Designing a helical minibinder against a MoaD/ThiS family protein

A site that mixes nonpolar and charged side chains poses a double problem: a binder must cover the greasy patches without stripping nearby charges of water and leaving them unpaired. The target here, a MoaD/ThiS family protein from Rhodospirillales, offered such a surface, with aromatic and aliphatic residues on its strands and acidic and basic residues among and around them. All structures and outcomes below came from computational prediction, not measurement, and real binding may differ.

Target sequence: MPATSRIRWYPPLDSVKGRETELVLEAPILMGELLKRFCREDAALQRFIPAGMENGDVAGFMVLQGETLLRPTDTVEPGANLDILSAIDGG

Starting binder sequence: SLREILRLFMKMRRGELGEEEALRKLREEYEEVKDSLSEYSREIVEEAIEALRKYVEGEIPLDDDTVRRYLVAVSVLFMAKGEFYAAQ

In silico complex, binder last:
Amino acid sequence: MPATSRIRWYPPLDSVKGRETELVLEAPILMGELLKRFCREDAALQRFIPAGMENGDVAGFMVLQGETLLRPTDTVEPGANLDILSAIDGG
Amino acid sequence: SLREILRLFMKMRRGELGEEEALRKLREEYEEVKDSLSEYSREIVEEAIEALRKYVEGEIPLDDDTVRRYLVAVSVLFMAKGEFYAAQ
């Protein structure tokens, strides 16, 4: 059940990804795992992860699915549209 | 709460009412953490508050740049409140 998700990126992340990208998800994925995947695929995003965070956690990103602020353990369904932000001072 | 602010903003973004309450809540949350923010972060939130005020008072439309300023400001506040609670 693959579907295209549209990802909106907010400053300063949009300097790396642009304002919007598309992603085909083949299956549901945890939000935390999705962010780790993004950081593996685009190393420039890694500089927005706070130094010293354990386990490669992606704390410092805020991910919205519609009105819902996702936690790393929340599931992203294929076709879901996301807004992704980073804290300015810790990015 | 910051989740309530996000819900009010998304309703406003969809053309639903609530912009005055969103402005009021953004100001309230900012005042709670303002002293813990860097000068740079305070400027970001204050610029977003001013842009939202202009929208509420009919001086500008709710355009994509104002939406983006608001969400960035909310992320700053979320990080500040998360850091505050994690310091226990």

The binder had 88 residues and was modelled as meeting the target mainly through helices 1 and 4. Each mutant carried one substitution and was compared with the running best, which at first was the starting design.

1. R7N ranked worse than the starting design and was dropped. The binder's Arg7, in helix 1, had only grazed the target's Glu67, and with asparagine there the complex could not be modelled with confidence. A short, neutral amide would give up any long-range attraction to that carboxylate, although so faint a contact was a thin explanation for the result.

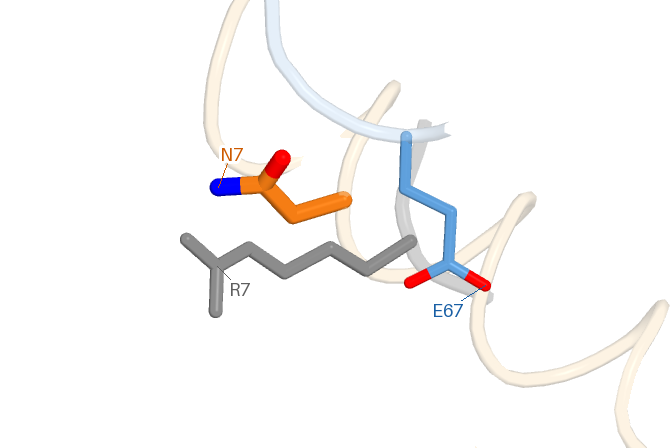
R7N is shown near the target's Glu67, with the old side chain in gray, the new one in orange and target residues in blue. Here and below, any dashes link polar atoms that lie close in one sampled model; a bond that most other predictions lack is treated as absent in the text.

2. R68E underperformed in silico and was not kept. From helix 4, the binder's Arg68 had formed a salt bridge with the target's Asp14, hydrogen-bonded to the backbone of its Trp9, and lain against its Tyr10 and Arg19, despite sharing a charge with the latter. The mutant had no reliable docked position. Glutamate cannot donate that hydrogen bond and would face Asp14 with a like charge, which probably outweighed any attraction to Arg19.

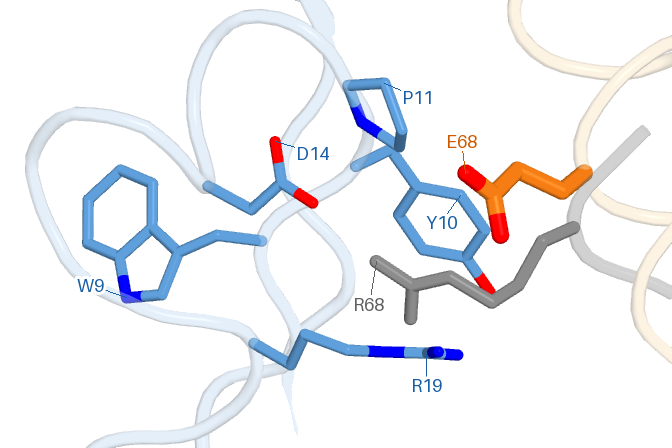
R68E is shown with the target's Trp9, Tyr10, Pro11, Asp14 and Arg19.

3. With D64R the modelled interface deteriorated, so the starting design stayed in place. The binder's Asp64, also in helix 4, had been paired with the target's Arg19 in a salt bridge. After the charge reversal, the prediction no longer settled on a trustworthy arrangement. The likely reason was that an attraction had become a repulsion, in a region where the target also presented Arg8.

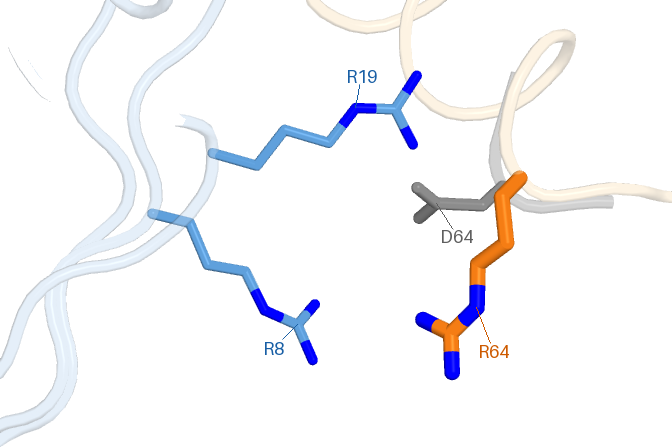
The D64R mutant is laid onto the earlier design's pose, with the target's Arg8 and Arg19.

4. I44V was predicted to be deleterious and was set aside. The binder's Ile44, in helix 3, had just reached Ile88 in a loop of the target, and the valine mutant could not be placed with any certainty. Valine keeps the branched, nonpolar character but is one carbon smaller. It may have fallen short of the target or loosened the binder's own packing.

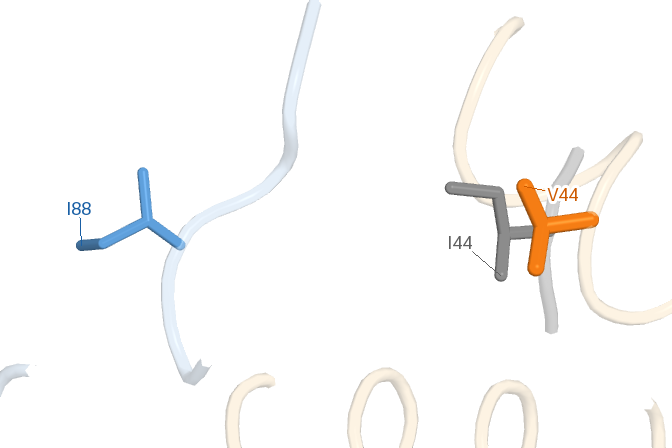
I44V is shown beside the target's Ile88.

5. I44W also ranked worse and was discarded. The light contact between the binder's Ile44 and the target's Ile88 gave way to a complex of uncertain geometry. Since both a smaller and a much larger nonpolar residue had fared worse, the position appeared to need a particular size and shape rather than hydrophobicity alone.

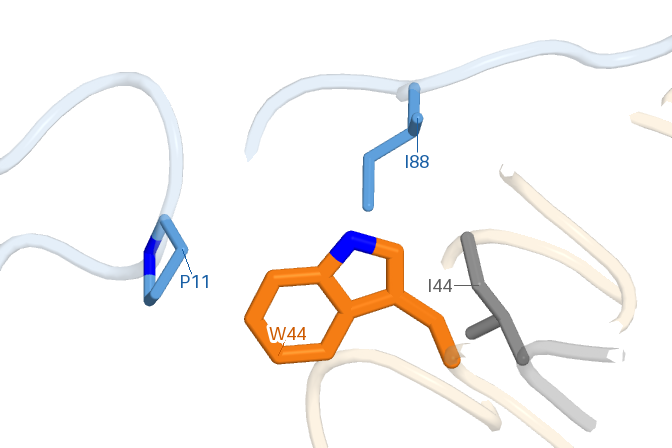
I44W is shown with the target's Pro11 and Ile88.

6. R7V underperformed the starting design in silico and went no further. As with asparagine, replacing the binder's Arg7 and its glancing contact with the target's Glu67 left no dependable model of the complex. Both replacements were shorter, uncharged and less suited to a helix than arginine, so lost reach, lost charge or a less stable helix 1 could each have accounted for the pair.

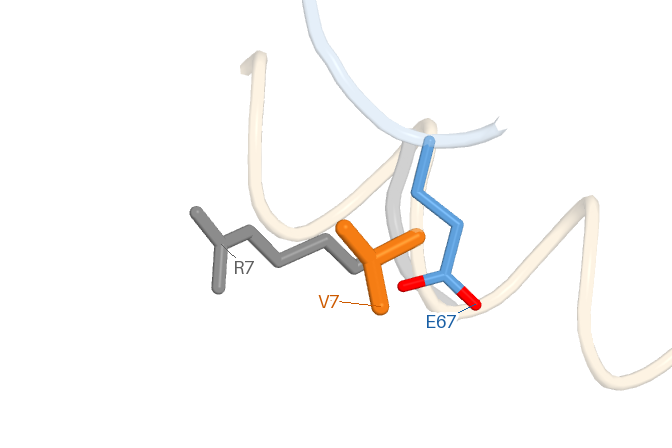
The R7V mutant is laid onto the earlier design's pose, with the target's Glu67.

7. R68K was predicted to be deleterious, and the binder kept Arg68. Lysine preserved the positive charge, yet no convincing docking emerged. Arginine's flat guanidinium group can donate hydrogen bonds in several directions while resting against a ring, which plausibly let it serve the target's Asp14, Trp9 backbone and Tyr10 at once. Lysine's compact ammonium tip is less able to do so.

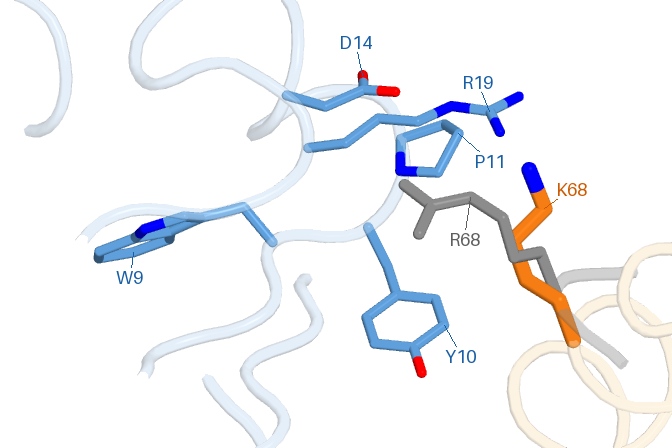
The R68K mutant is laid onto the earlier design's pose, with the target's Trp9, Tyr10, Pro11, Asp14 and Arg19.

8. With M79F the modelled interface improved, and this mutant became the running best. In helix 4 of the binder, Met79 had rested against the target's Ala87. Phenylalanine retained that contact and extended it to the target's Gly60, Phe61 and Ser86. A broad, rigid ring probably covered this patch better than a flexible thioether chain, with the small glycine, serine and alanine allowing a close approach.

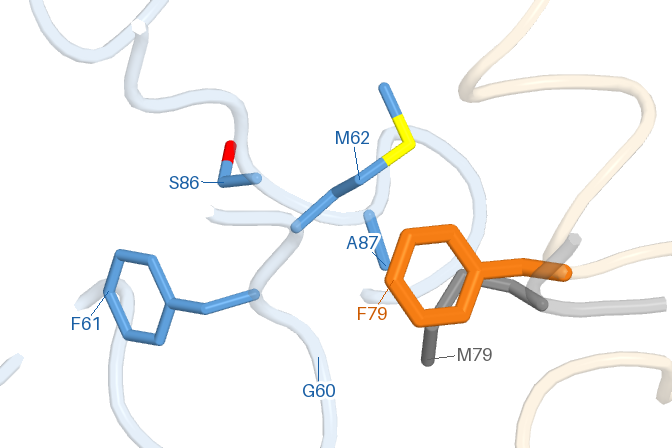
M79F is shown with the target's Gly60, Phe61, Met62, Ser86 and Ala87.

9. L17G outperformed the running best in silico and was carried forward along with M79F. Position 17 lay in a loop of the binder, and neither leucine nor glycine made a consistent contact with the target. Elsewhere, the binder's Leu6 came to lie against the target's Glu67. Glycine tolerates backbone angles that other residues do not, so it may have let the loop relax and helix 1 settle, but any such effect was indirect.

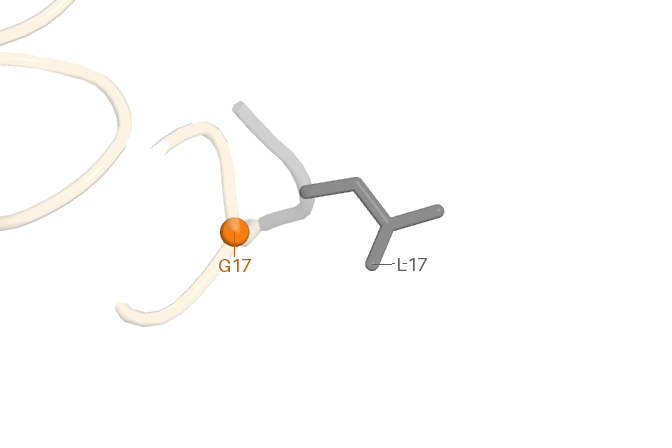
L17G is shown with the old binder laid onto the new pose and no target residue close enough to be drawn.

10. I5L ranked better and joined the two retained substitutions in the running best. Neither residue at position 5, in helix 1 of the binder, engaged the target steadily. New contacts nevertheless appeared between the binder's Phe9 and the target's Asp83, and between the binder's Phe79 and the target's Met62. Leucine suits a helix better than its beta-branched isomer, and it may have adjusted how the binder's helices sat together.

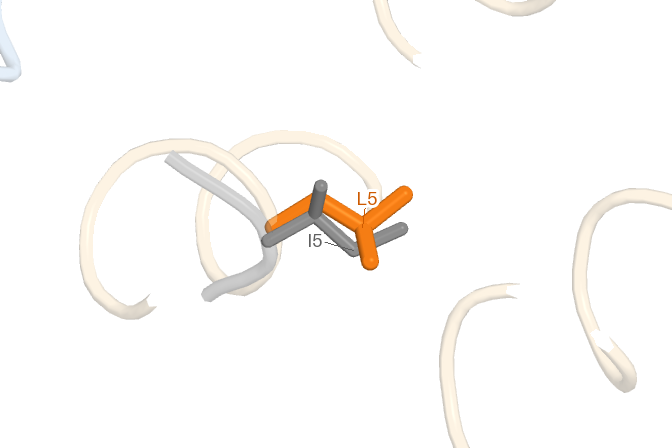
I5L is shown with no target residue close enough to be drawn.

11. D64E was predicted to be neutral, and the running best was unchanged. By this stage the binder's Asp64 only brushed the target's Arg8 and Arg19, and glutamate held no lasting contact. Elsewhere, the binder's Ser41 gained a hydrogen bond to the target's Asp89. Taken with D64R, which was made on the starting design, this suggested that the sign of the charge mattered more than the exact reach of the side chain.

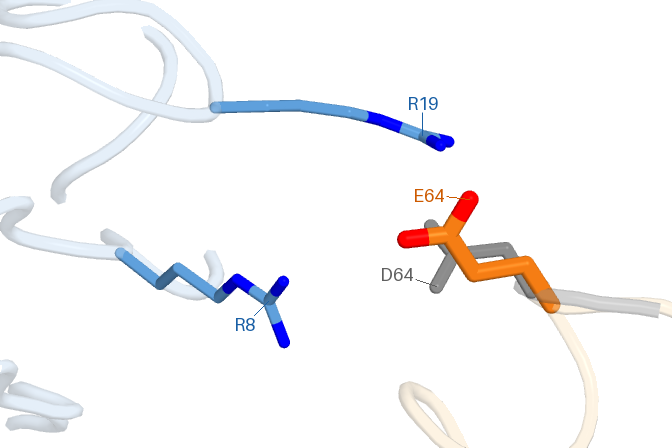
D64E is shown with the target's Arg8 and Arg19.

12. L71E ranked far worse and was rejected. The binder's Leu71, in helix 4, had nestled among the target's Tyr10, Leu64, Asp83 and Leu85, all on strands. With glutamate the model lost confidence in how the proteins met. Burying a carboxylate among largely nonpolar side chains is costly, and the neighboring Asp83 would presumably have added repulsion.

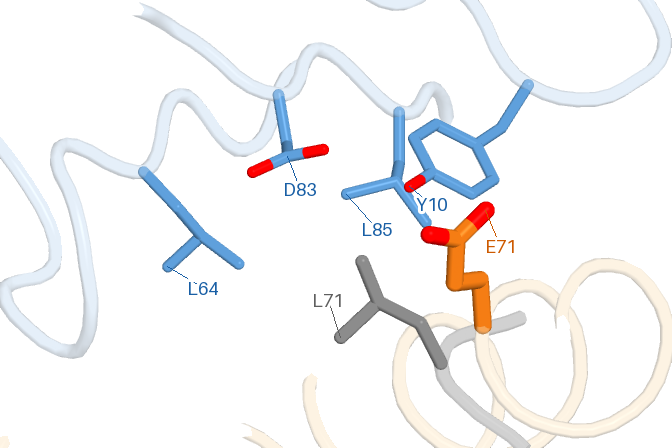
The L71E mutant is laid onto the earlier design's pose, with the target's Tyr10, Leu64, Asp83 and Leu85.

13. The modelled interface deteriorated with F9L, which was not retained. In helix 1, the binder's Phe9 had leaned against the target's Asp83, whereas leucine made no regular contact. The binder's Leu6 and Arg7 also lost touch with the target's Glu67, as did the binder's Arg13 with the target's Arg8. There were gains too: the binder's Ser41 hydrogen-bonded to the target's Asp89, the binder's Asp64 formed a salt bridge with the target's Arg8, and the binder's Ser75 met the target's Met62. These did not compensate, which suggested that the ring had helped to seat helix 1.

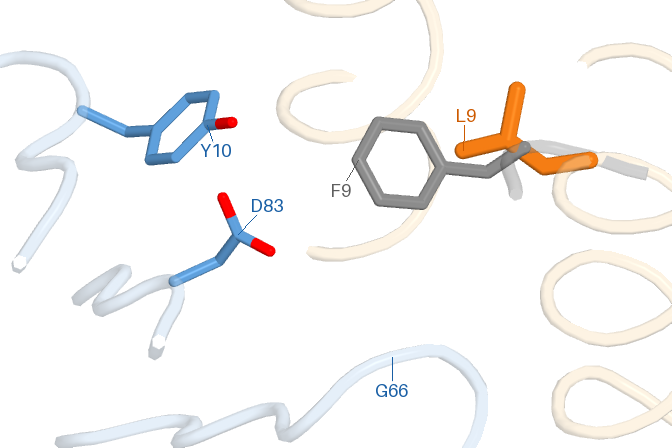
F9L is shown with the target's Tyr10, Gly66 and Asp83.

14. S38T ranked about level with the running best and was not adopted. From a loop of the binder, Ser38 had skimmed the target's terminal Asp89, Gly90 and Gly91, while threonine made no persistent contact. The binder's Leu6 picked up the target's Met62, and the binder's Phe84 reached the target's Met62 and Leu69, but the binder's Phe79 lost Met62. A passing contact with a probably flexible tail seemed to be worth little.

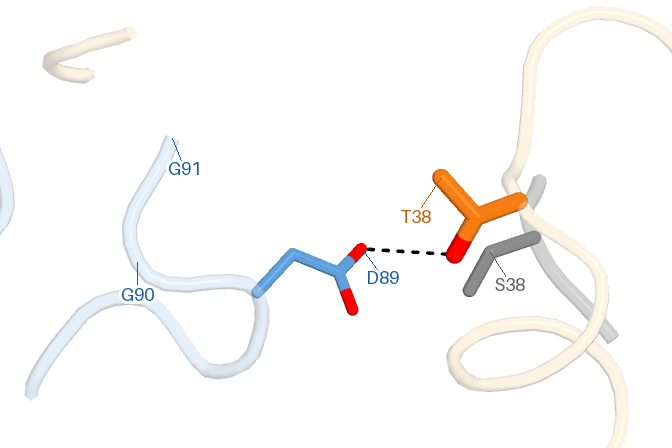
S38T is shown with the target's Asp89, Gly90 and Gly91.

15. R68K, now made on the running best with its three substitutions, was predicted to be strongly deleterious and was again discarded. The binder's Arg68 had still been engaging the target's Trp9 backbone, Tyr10, Asp14 and Arg19, and lysine once more left the docking unresolved. The same direction of change in two backgrounds strengthened the inference that the guanidinium group mattered, beyond its charge.

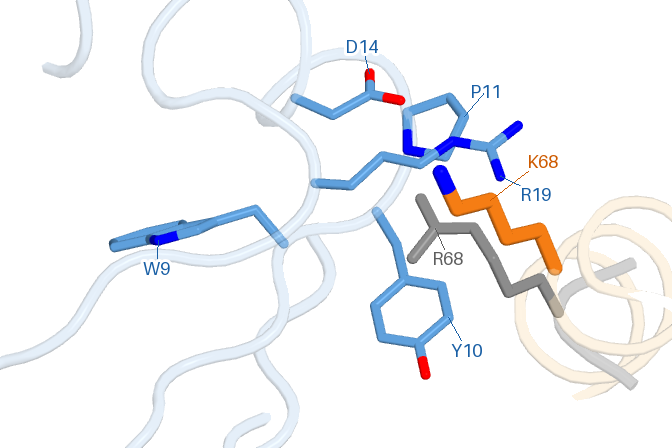
The R68K mutant is laid onto the running best's pose, with the target's Trp9, Tyr10, Pro11, Asp14 and Arg19.

16. S41G made no appreciable difference in silico, so the running best stood. The binder's Ser41, in helix 3, had made only fleeting contact with the target's Asp89, and glycine made none that held. The binder's Phe79 moved from the target's Gly60, Phe61 and Met62 to its Asp89, while the binder's Phe84 took up the target's Phe61 and Met62. The serine appeared dispensable, and one ring may have made up for the other.

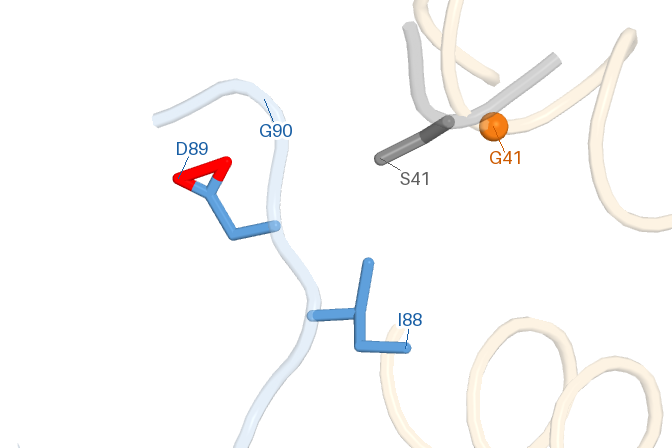
S41G is shown with the target's Ile88, Asp89 and Gly90.

17. F9W was predicted to be neutral and was not carried forward. Tryptophan kept the contact that the binder's Phe9 had made with the target's Asp83 and added one with the target's Leu64. Against this, the binder's Leu6 lost the target's Glu67, the binder's Arg13 lost its hydrogen bond to the target's Tyr10, and the binder's Leu71 lost the target's Asp83. Together with F9L, this suggested that an aromatic ring was useful here but that a larger one brought no net gain.

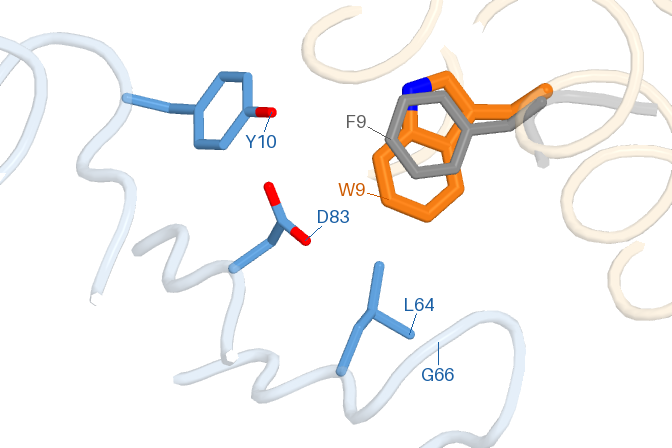
F9W is shown with the target's Tyr10, Leu64, Gly66 and Asp83.

The best design overall combined I5L, L17G and M79F. It ranked far better than the starting design, and its interface was predicted with confidence.

Final binder sequence: SLRELLRLFMKMRRGEGGEEEALRKLREEYEEVKDSLSEYSREIVEEAIEALRKYVEGEIPLDDDTVRRYLVAVSVLFFAKGEFYAAQ

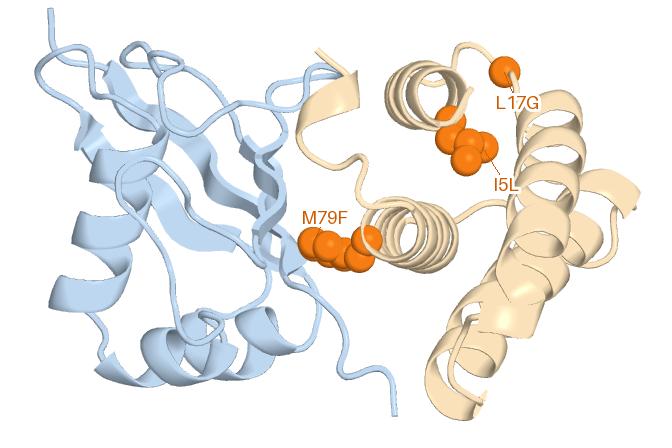
The whole final complex is shown with the target in pale blue, the binder in pale orange and the side chains that differ from the start as orange spheres.

For this target, the predictions favored a largely nonpolar face on helix 4, with the binder's Leu71 among the target's Tyr10, Leu64, Asp83 and Leu85, and the binder's Phe79 across the target's Gly60 to Met62, Ser86 and Ala87. Beside that face they favored arginine specifically at binder position 68, linking the target's Asp14 and Trp9 backbone, and an acidic residue at binder position 64. The preferred binder also had Arg7 near the target's Glu67, an aromatic residue at position 9 near the target's Asp83, and Ile44 against the target's Ile88. Away from the target, Leu5 and Gly17 were favored, while the small changes tried at binder positions 38 and 41 mattered little.

Other modelled contacts were never tested by substitution. They included the salt bridges from the binder's Arg13 and Asp65 to the target's Asp83 and Arg19, respectively, and the contact of the binder's Phe78 with the target's Met62 and Leu69. Within the binder, the predictions argued against burying a charge at position 71, replacing Arg68 even with lysine, putting a positive charge at 64, using a short neutral residue at 7, removing the ring at 9, or resizing the side chain at 44.